# Designing a minibinder against the pyocin activator protein PrtN

The target is the pyocin activator protein PrtN from Pseudomonadota.

Target sequence: MNTVFLLMAEYEKAVLPLDEICESYFGCTPKVAARKAASCELPIPAFRQGNTQKSKWAVHVHDLAAFIDTQRQVASSNWQRVNG

Starting binder sequence: SAEEIAADYEKLFFRALKQGHKRFLAAGGELTDEAIYQLLNQAFDRAMDKIVRKYGDEVDEEALRRIRQVRQDVMDLVNQ

In silico complex, binder last:
Amino acid sequence: MNTVFLLMAEYEKAVLPLDEICESYFGCTPKVAARKAASCELPIPAFRQGNTQKSKWAVHVHDLAAFIDTQRQVASSNWQRVNG
Amino acid sequence: SAEEIAADYEKLFFRALKQGHKRFLAAGGELTDEAIYQLLNQAFDRAMDKIVRKYGDEVDEEALRRIRQVRQDVMDLVNQ
């Protein structure tokens, strides 16, 4: 499985605006996600797409893919322990 | 400029990739590693066709060099 490919095919870019992905992958609104980005509380690094405090937050597709893959691995291990 | 042409190539590539992936899944395709590389190469080729059609003689060697870098950057991400 190639999670990077799937994310790029879904979002049409390699640098993903936080407000596009935060509800799906972090379970929070864009406002909450921006606050968490600023306080380093997100599960992956976020960065501003510019040199100002008003620049949008973003994450790199590689980091999001790694997070998704890790979450899937943990869930699979827990499921196997209970049902295997 | 070469920079603008390469940026446009990148946008066209990602658009073509999304469309190609959708058609592949609709046709019942299995997303193997081989299929992923075929979809990437098809999107690269389609983006290039559109660039040549749109810019013609403006696609000089510097623009081509930048386009090759875009392709390599995408492949580096996929091959991680």

All structures and binding effects described here come from computation, not from measurement.

## p.Phe14Leu + p.Val78Tyr

This variant is predicted to weaken binding greatly. In the starting binder, Phe14 lies against target Met8, Glu12 and Lys13, while Val78 hydrogen-bonds to target Asn2 through the backbone. The new complex cannot be modelled reliably, so either the smaller leucine or the bulkier tyrosine could be responsible.

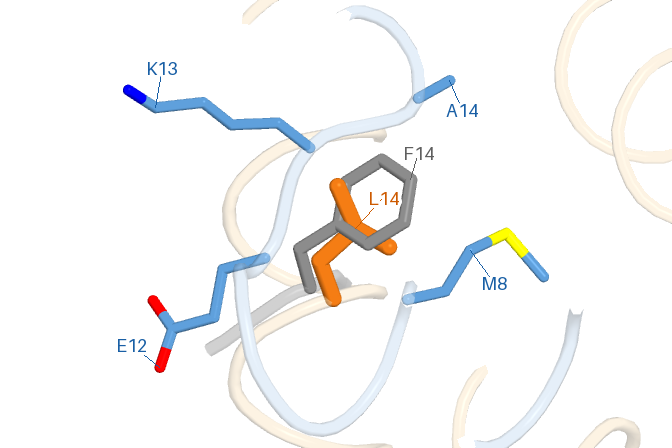
The p.Phe14Leu change beside target Met8, Glu12, Lys13 and Ala14, with the old side chain gray, the new one orange and target residues blue. Here and below, any dashes link polar atoms that lie close in one sampled model; the discussion ignores those that don't recur across predictions.

## p.Glu3Lys + p.Asp60Gly

Together, these changes are predicted to be harmless but bring no gain. Binder positions 3, in helix 1, and 60, in a loop, have no lasting contact with the target before or after. The starting design remains the current lead.

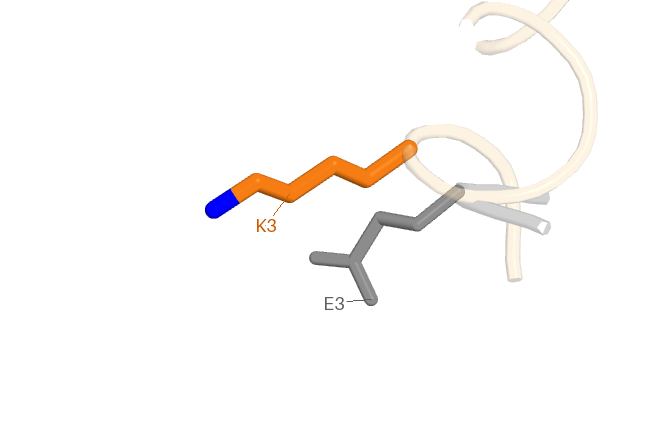
The p.Glu3Lys change, with no target residue close enough to draw.

## p.Lys18Arg + p.Lys50Leu

Predicted binding stays about the same, and neither change is kept. Like the lysine it replaces, binder Arg18 touches target Ala9 and forms a salt bridge with target Glu12, as suits another long, positive side chain. Binder position 50 stays out of the interface.

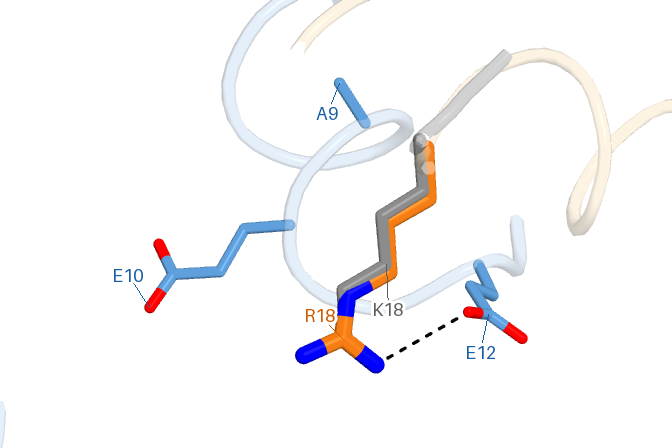
The p.Lys18Arg change near target Ala9, Glu10 and Glu12.

## p.Phe14Tyr + p.His21Arg + p.Leu39Met

The result is a large predicted loss, with no dependable binding arrangement. In the current lead, Phe14 meets target Met8, Glu12 and Lys13, His21 meets target Phe5 and Ala9, and Leu39 also meets Phe5. An added hydroxyl or charge may suit these largely nonpolar contacts poorly, but the three effects cannot be separated.

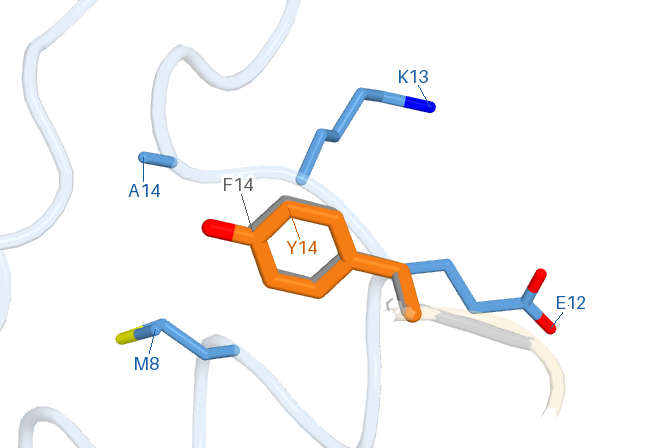
The p.Phe14Tyr change beside target Met8, Glu12, Lys13 and Ala14.

## p.Arg15Tyr + p.Lys18Met + p.His21Leu

These helix 1 changes are computed to be unfavorable. Binder Met18 still touches target Ala9 and Glu12, but forms neither a salt bridge nor a hydrogen bond in its place. Binder Leu21 keeps target Phe5 and gives up Ala9, which binder Leu17 now reaches, while position 15 only grazes Glu12 either way. The missing polar interaction is one plausible cost.

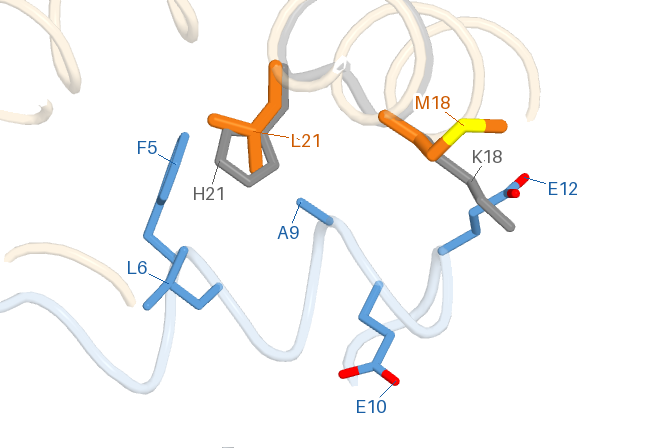
The p.Lys18Met and p.His21Leu changes near target Phe5, Leu6, Ala9, Glu10 and Glu12.

## p.Leu17Lys + p.Leu39Gln + p.Val78Ile

This combination is predicted to be very harmful and gives no trustworthy complex. Binder Leu17 and Leu39 both rest against target Phe5, and a charge and an amide are probably poor partners for that nonpolar ring. The milder change at binder Val78, the partner of target Asn2, cannot be judged separately.

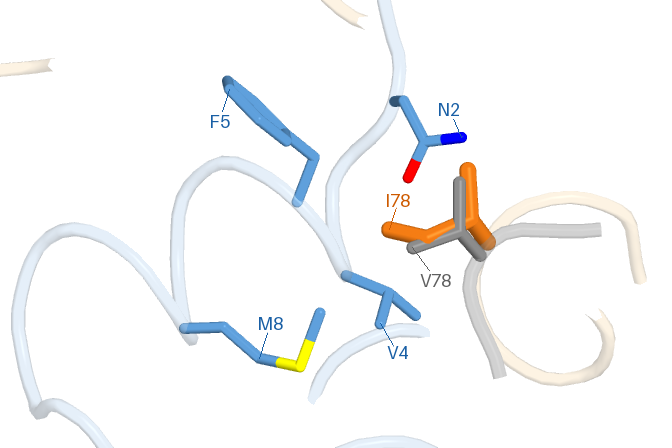
The p.Val78Ile change near target Asn2, Val4, Phe5 and Met8.

## p.Leu17Phe + p.Leu39Tyr + p.Leu77Asn

Binding is predicted to weaken sharply, and the binder's placement becomes uncertain. Aromatic rings at binder positions 17 and 39 may crowd target Phe5, which the leucines accommodated. In helix 3, a polar asparagine also replaces the leucine that touched target Val61.

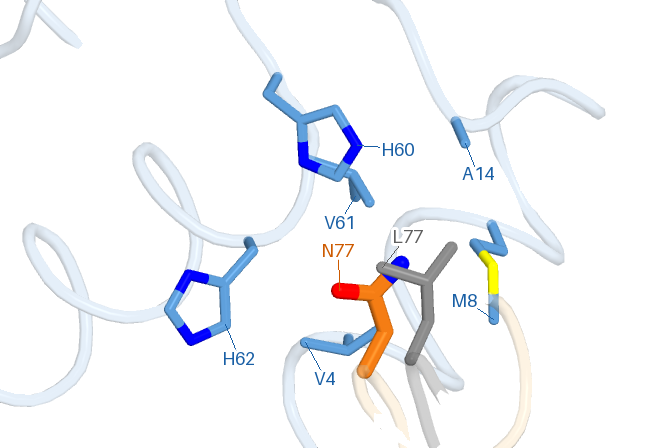
The p.Leu77Asn change near target Val4, Met8, Ala14, His60, Val61 and His62.

## p.Leu40Phe + p.Val78Ala

A predicted loss follows these changes. Binder Phe40 retains target Phe5 and adds Met8, which binder Leu77 also reaches. However, binder Ala78 only brushes target Met1 and Val4, and the backbone hydrogen bond to Asn2 is gone. Alanine has the same backbone as valine, so this suggests a shift in how the chains meet.

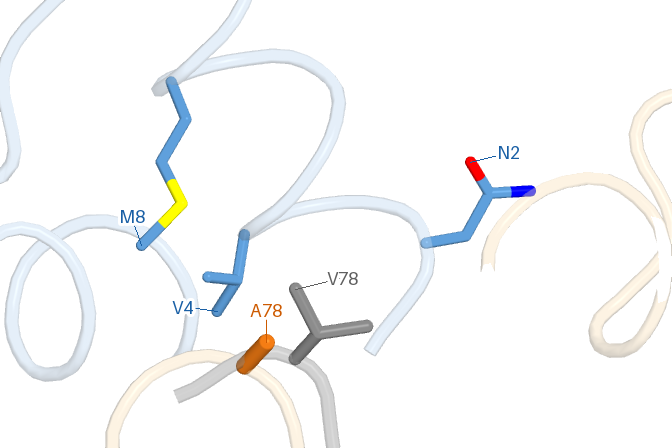
The p.Val78Ala change near target Asn2, Val4 and Met8.

## p.Phe14Lys + p.His21Ile + p.Leu31Ile

The variant is computed to be strongly unfavorable, with no reliable bound structure. Lysine removes the binder's aromatic ring beside target Met8 and places a positive charge near target Lys13. The isoleucines also reshape two binder contacts with target Phe5, one from helix 1 and one from the following loop. Any of these could contribute.

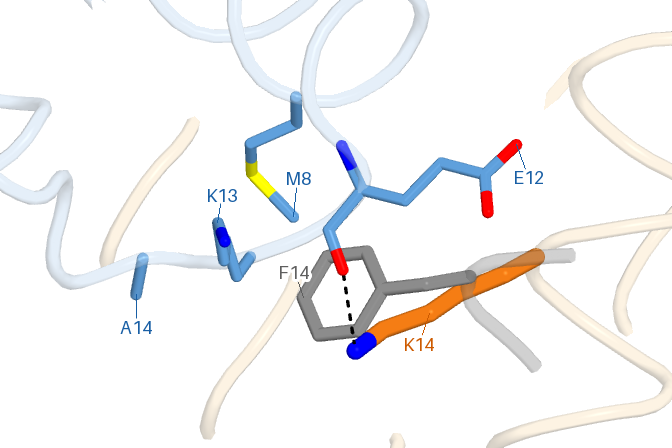
The p.Phe14Lys change beside target Met8, Glu12, Lys13 and Ala14.

## p.Lys54Glu + p.Val70Ile + p.Val74Phe

This variant brings a predicted gain and becomes the current lead, carrying all three changes forward. Binder Val74, in helix 3, only skimmed target Met8, whereas Phe74 settles against both Met8 and Ala14. Binder Phe13 and Leu17 also gain Met8, and Ile36 gains target Asn2. The ring plausibly fills spare nonpolar space. Binder positions 54 and 70 make no stable target contact, though they could contribute indirectly.

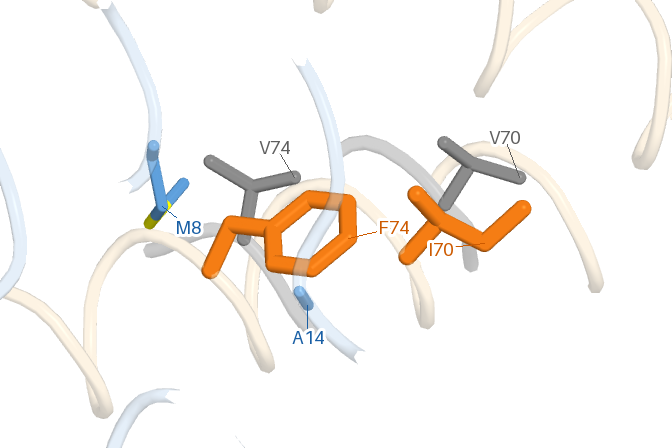
The p.Val74Phe and p.Val70Ile changes, with target Met8 and Ala14.

## p.Lys18Ser + p.Leu39Ile

The pair is predicted to strengthen binding, and both changes join the current lead. Binder Ser18 trades the salt bridge for hydrogen bonds to target Glu12 and the backbone of target Ala9, while Ile39 maintains the contact with target Phe5. A short hydroxyl side chain may fit this spot more snugly than flexible lysine, though the isoleucine could share the credit. The predicted gain comes even as binder Phe13 and Phe74 lose target Met8 and Ile36 loses target Asn2.

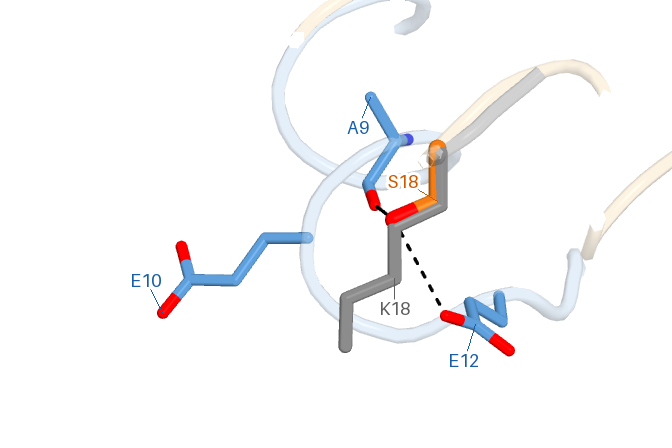
The p.Lys18Ser change near target Ala9, Glu10 and Glu12.

## p.Leu12Arg + p.Asp57Ala + p.Gln72Arg

These changes are computed to be about neutral and are not retained. All three binder positions lack a persistent target contact in either form, which probably explains why the added positive charge matters so little.

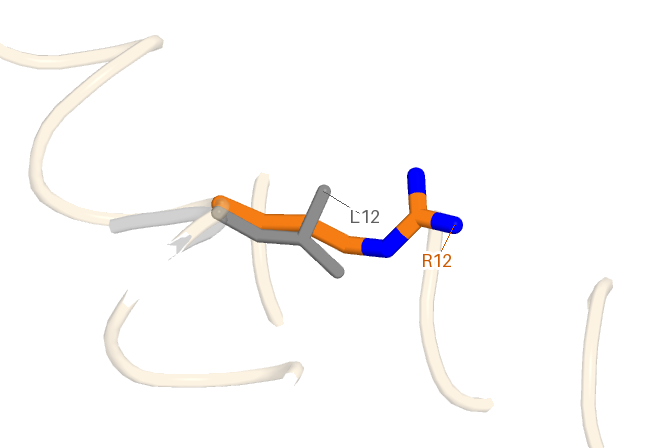
The p.Leu12Arg change, with no target residue within drawing range.

## p.Leu12Arg + p.Arg23Ala + p.Ala47Gly

The prediction shows neither a clear gain nor a clear loss, so the current lead stands. None of the changed binder residues engages the target consistently. Binder Phe13, Phe74 and Val78 pick up target Met8, showing that contacts with this methionine can come and go without a predicted benefit.

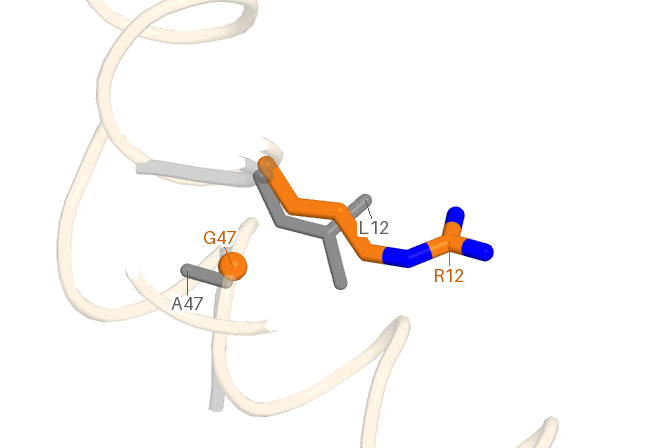
The p.Leu12Arg and p.Ala47Gly changes, with no target residue near enough to show.

## p.Phe14Leu + p.Arg15Glu + p.Leu77Gln

This set is predicted to be very harmful. Binder Leu14 keeps target Met8, Glu12 and Lys13 but misses Ala14, and Glu15 remains at the fringe of Glu12. Binder Leu77 now nestles among target Val4, His60, Val61 and His62, which Gln77 hardly reaches. Binder Gln80 loses its hydrogen bond to His62, Phe74 shifts from Ala14 to Met8, and Ser18 gains packing against Ala9. The smaller residue at 14 and the polar one at 77 may both loosen the fit.

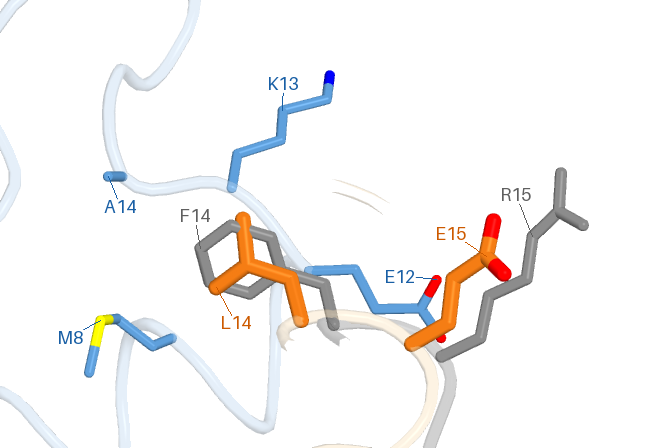
The p.Phe14Leu and p.Arg15Glu changes near target Met8, Glu12, Lys13 and Ala14.

## p.Leu17Val + p.Leu77Phe

Here the changes are predicted to weaken binding. The shorter binder Val17 keeps target Phe5 and Ala9 but loses Met8, although binder Phe13 and Phe74 gain it. Binder Phe77 touches target His60 and His62 while missing Val4 and Val61, and the hydrogen bond from binder Gln80 to His62 disappears. Shape, as well as hydrophobicity, seems to matter.

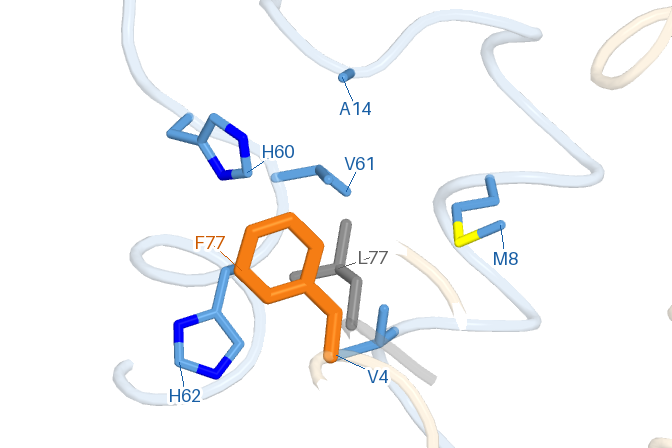
The p.Leu77Phe change near target Val4, Met8, Ala14, His60, Val61 and His62.

## p.Phe14Met + p.Leu17Lys + p.Leu31Ala

A large predicted loss results, and no convincing complex emerges. The binder loses the ring that spanned target Met8, Glu12, Lys13 and Ala14, and gains a charge where Leu17 met nonpolar target Phe5, Met8 and Ala9. Alanine also shortens the loop's reach toward Phe5. All three could erode the packing.

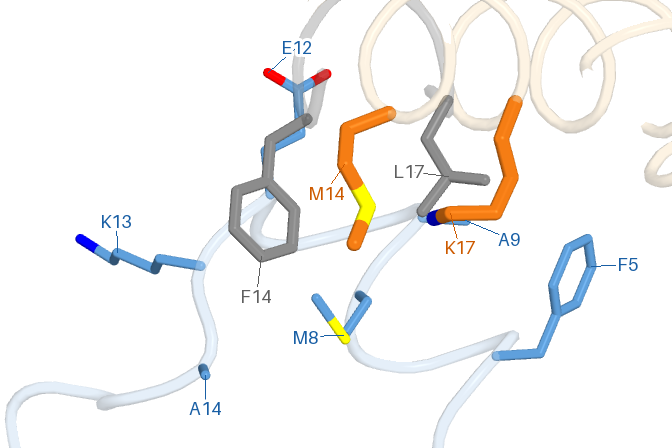
The p.Leu17Lys and p.Phe14Met changes near target Phe5, Met8, Ala9, Glu12, Lys13 and Ala14.

## p.Leu31Val + p.Leu40Ile

These substitutions are computed to be unfavorable. Binder Ile40 still meets target Phe5, but the shorter Val31 no longer does so reliably. Binder Phe14 and Phe74 lose target Ala14, while target Met8 exchanges binder Leu17 for Phe74 and Leu77. Small changes around Phe5 appear to alter the fit farther away.

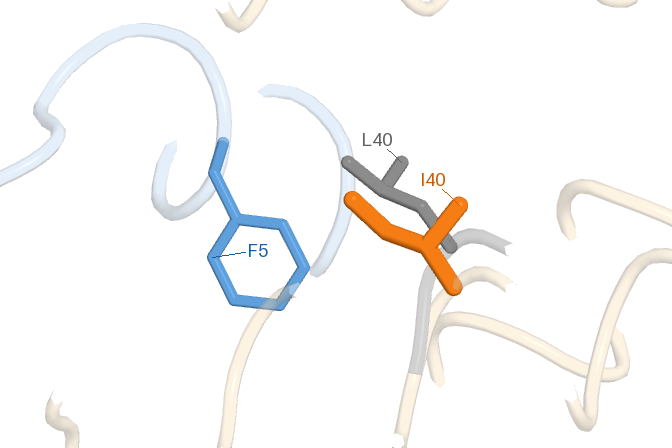
The p.Leu40Ile change beside target Phe5.

## p.Ser18Lys + p.Ile39Leu + p.Phe74Val

Restoring these starting residues produces a predicted loss. Binder Lys18 recovers its salt bridge with target Glu12 in place of serine's hydrogen bonds, and Leu39 still touches target Phe5. Binder Val74 loses target Ala14 and merely grazes Met8, which binder Leu17 no longer reaches. This supports the value of Ser18, Ile39 and Phe74 as a group without ranking them.

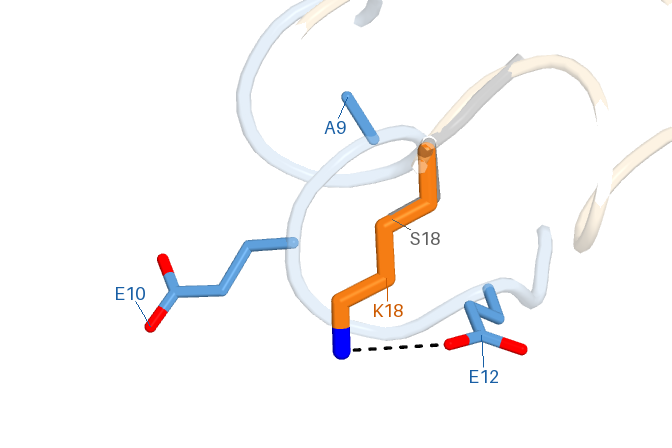
The p.Ser18Lys change near target Ala9, Glu10 and Glu12.

## p.Leu17Phe + p.Ile36Gln + p.Leu40Trp

The variant is predicted to weaken binding severely. All three binder positions keep target Phe5, Phe17 also keeps Met8 and Ala9, and Trp40 adds Met8. Binder Phe14 and Phe74 lose target Ala14, with Phe74 moving to Met8. These modest shifts do not explain so large an effect, though crowding and a polar glutamine beside Phe5 are possible causes.

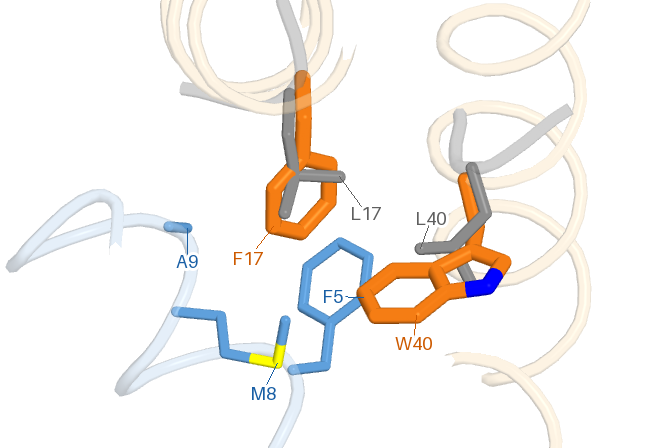
The p.Leu17Phe and p.Leu40Trp changes near target Phe5, Met8 and Ala9.

## The final design

The best design carries p.Lys18Ser + p.Leu39Ile + p.Lys54Glu + p.Val70Ile + p.Val74Phe. It is predicted to bind far better than the starting design, with a confidently modelled interface.

Final binder sequence: SAEEIAADYEKLFFRALSQGHKRFLAAGGELTDEAIYQILNQAFDRAMDKIVREYGDEVDEEALRRIRQIRQDFMDLVNQ

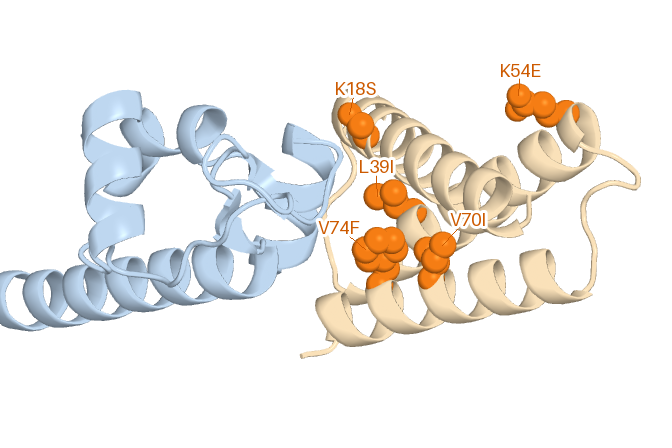
The whole final complex, with the target pale blue, the binder pale orange and side chains that differ from the start as orange spheres.

## What PrtN wants from a binder

The predictions favor a close, mostly hydrophobic fit around target Phe5, supplied by binder Leu17, His21, Leu31, Ile36, Ile39 and Leu40. Medium aliphatic side chains suit most of these positions, with histidine retained at 21. Beside target Met8 and Ala14, the favored binder has phenylalanines at 14 and 74.

At binder position 18, the predictions favor a polar partner for target Glu12, and the best design uses serine, which also bonds to the Ala9 backbone. Near the binder's C terminus, they favor Leu77 against target Val4, His60, Val61 and His62, with hydrogen bonds from Val78 to target Asn2 and from Gln80 to His62.

The predictions argue against replacing binder Phe14, Leu17 or Leu77, or putting charges, amides or larger rings around target Phe5. Changes confined to positions outside the interface make little predicted difference. Because every variant combines changes, each single-position preference remains an inference.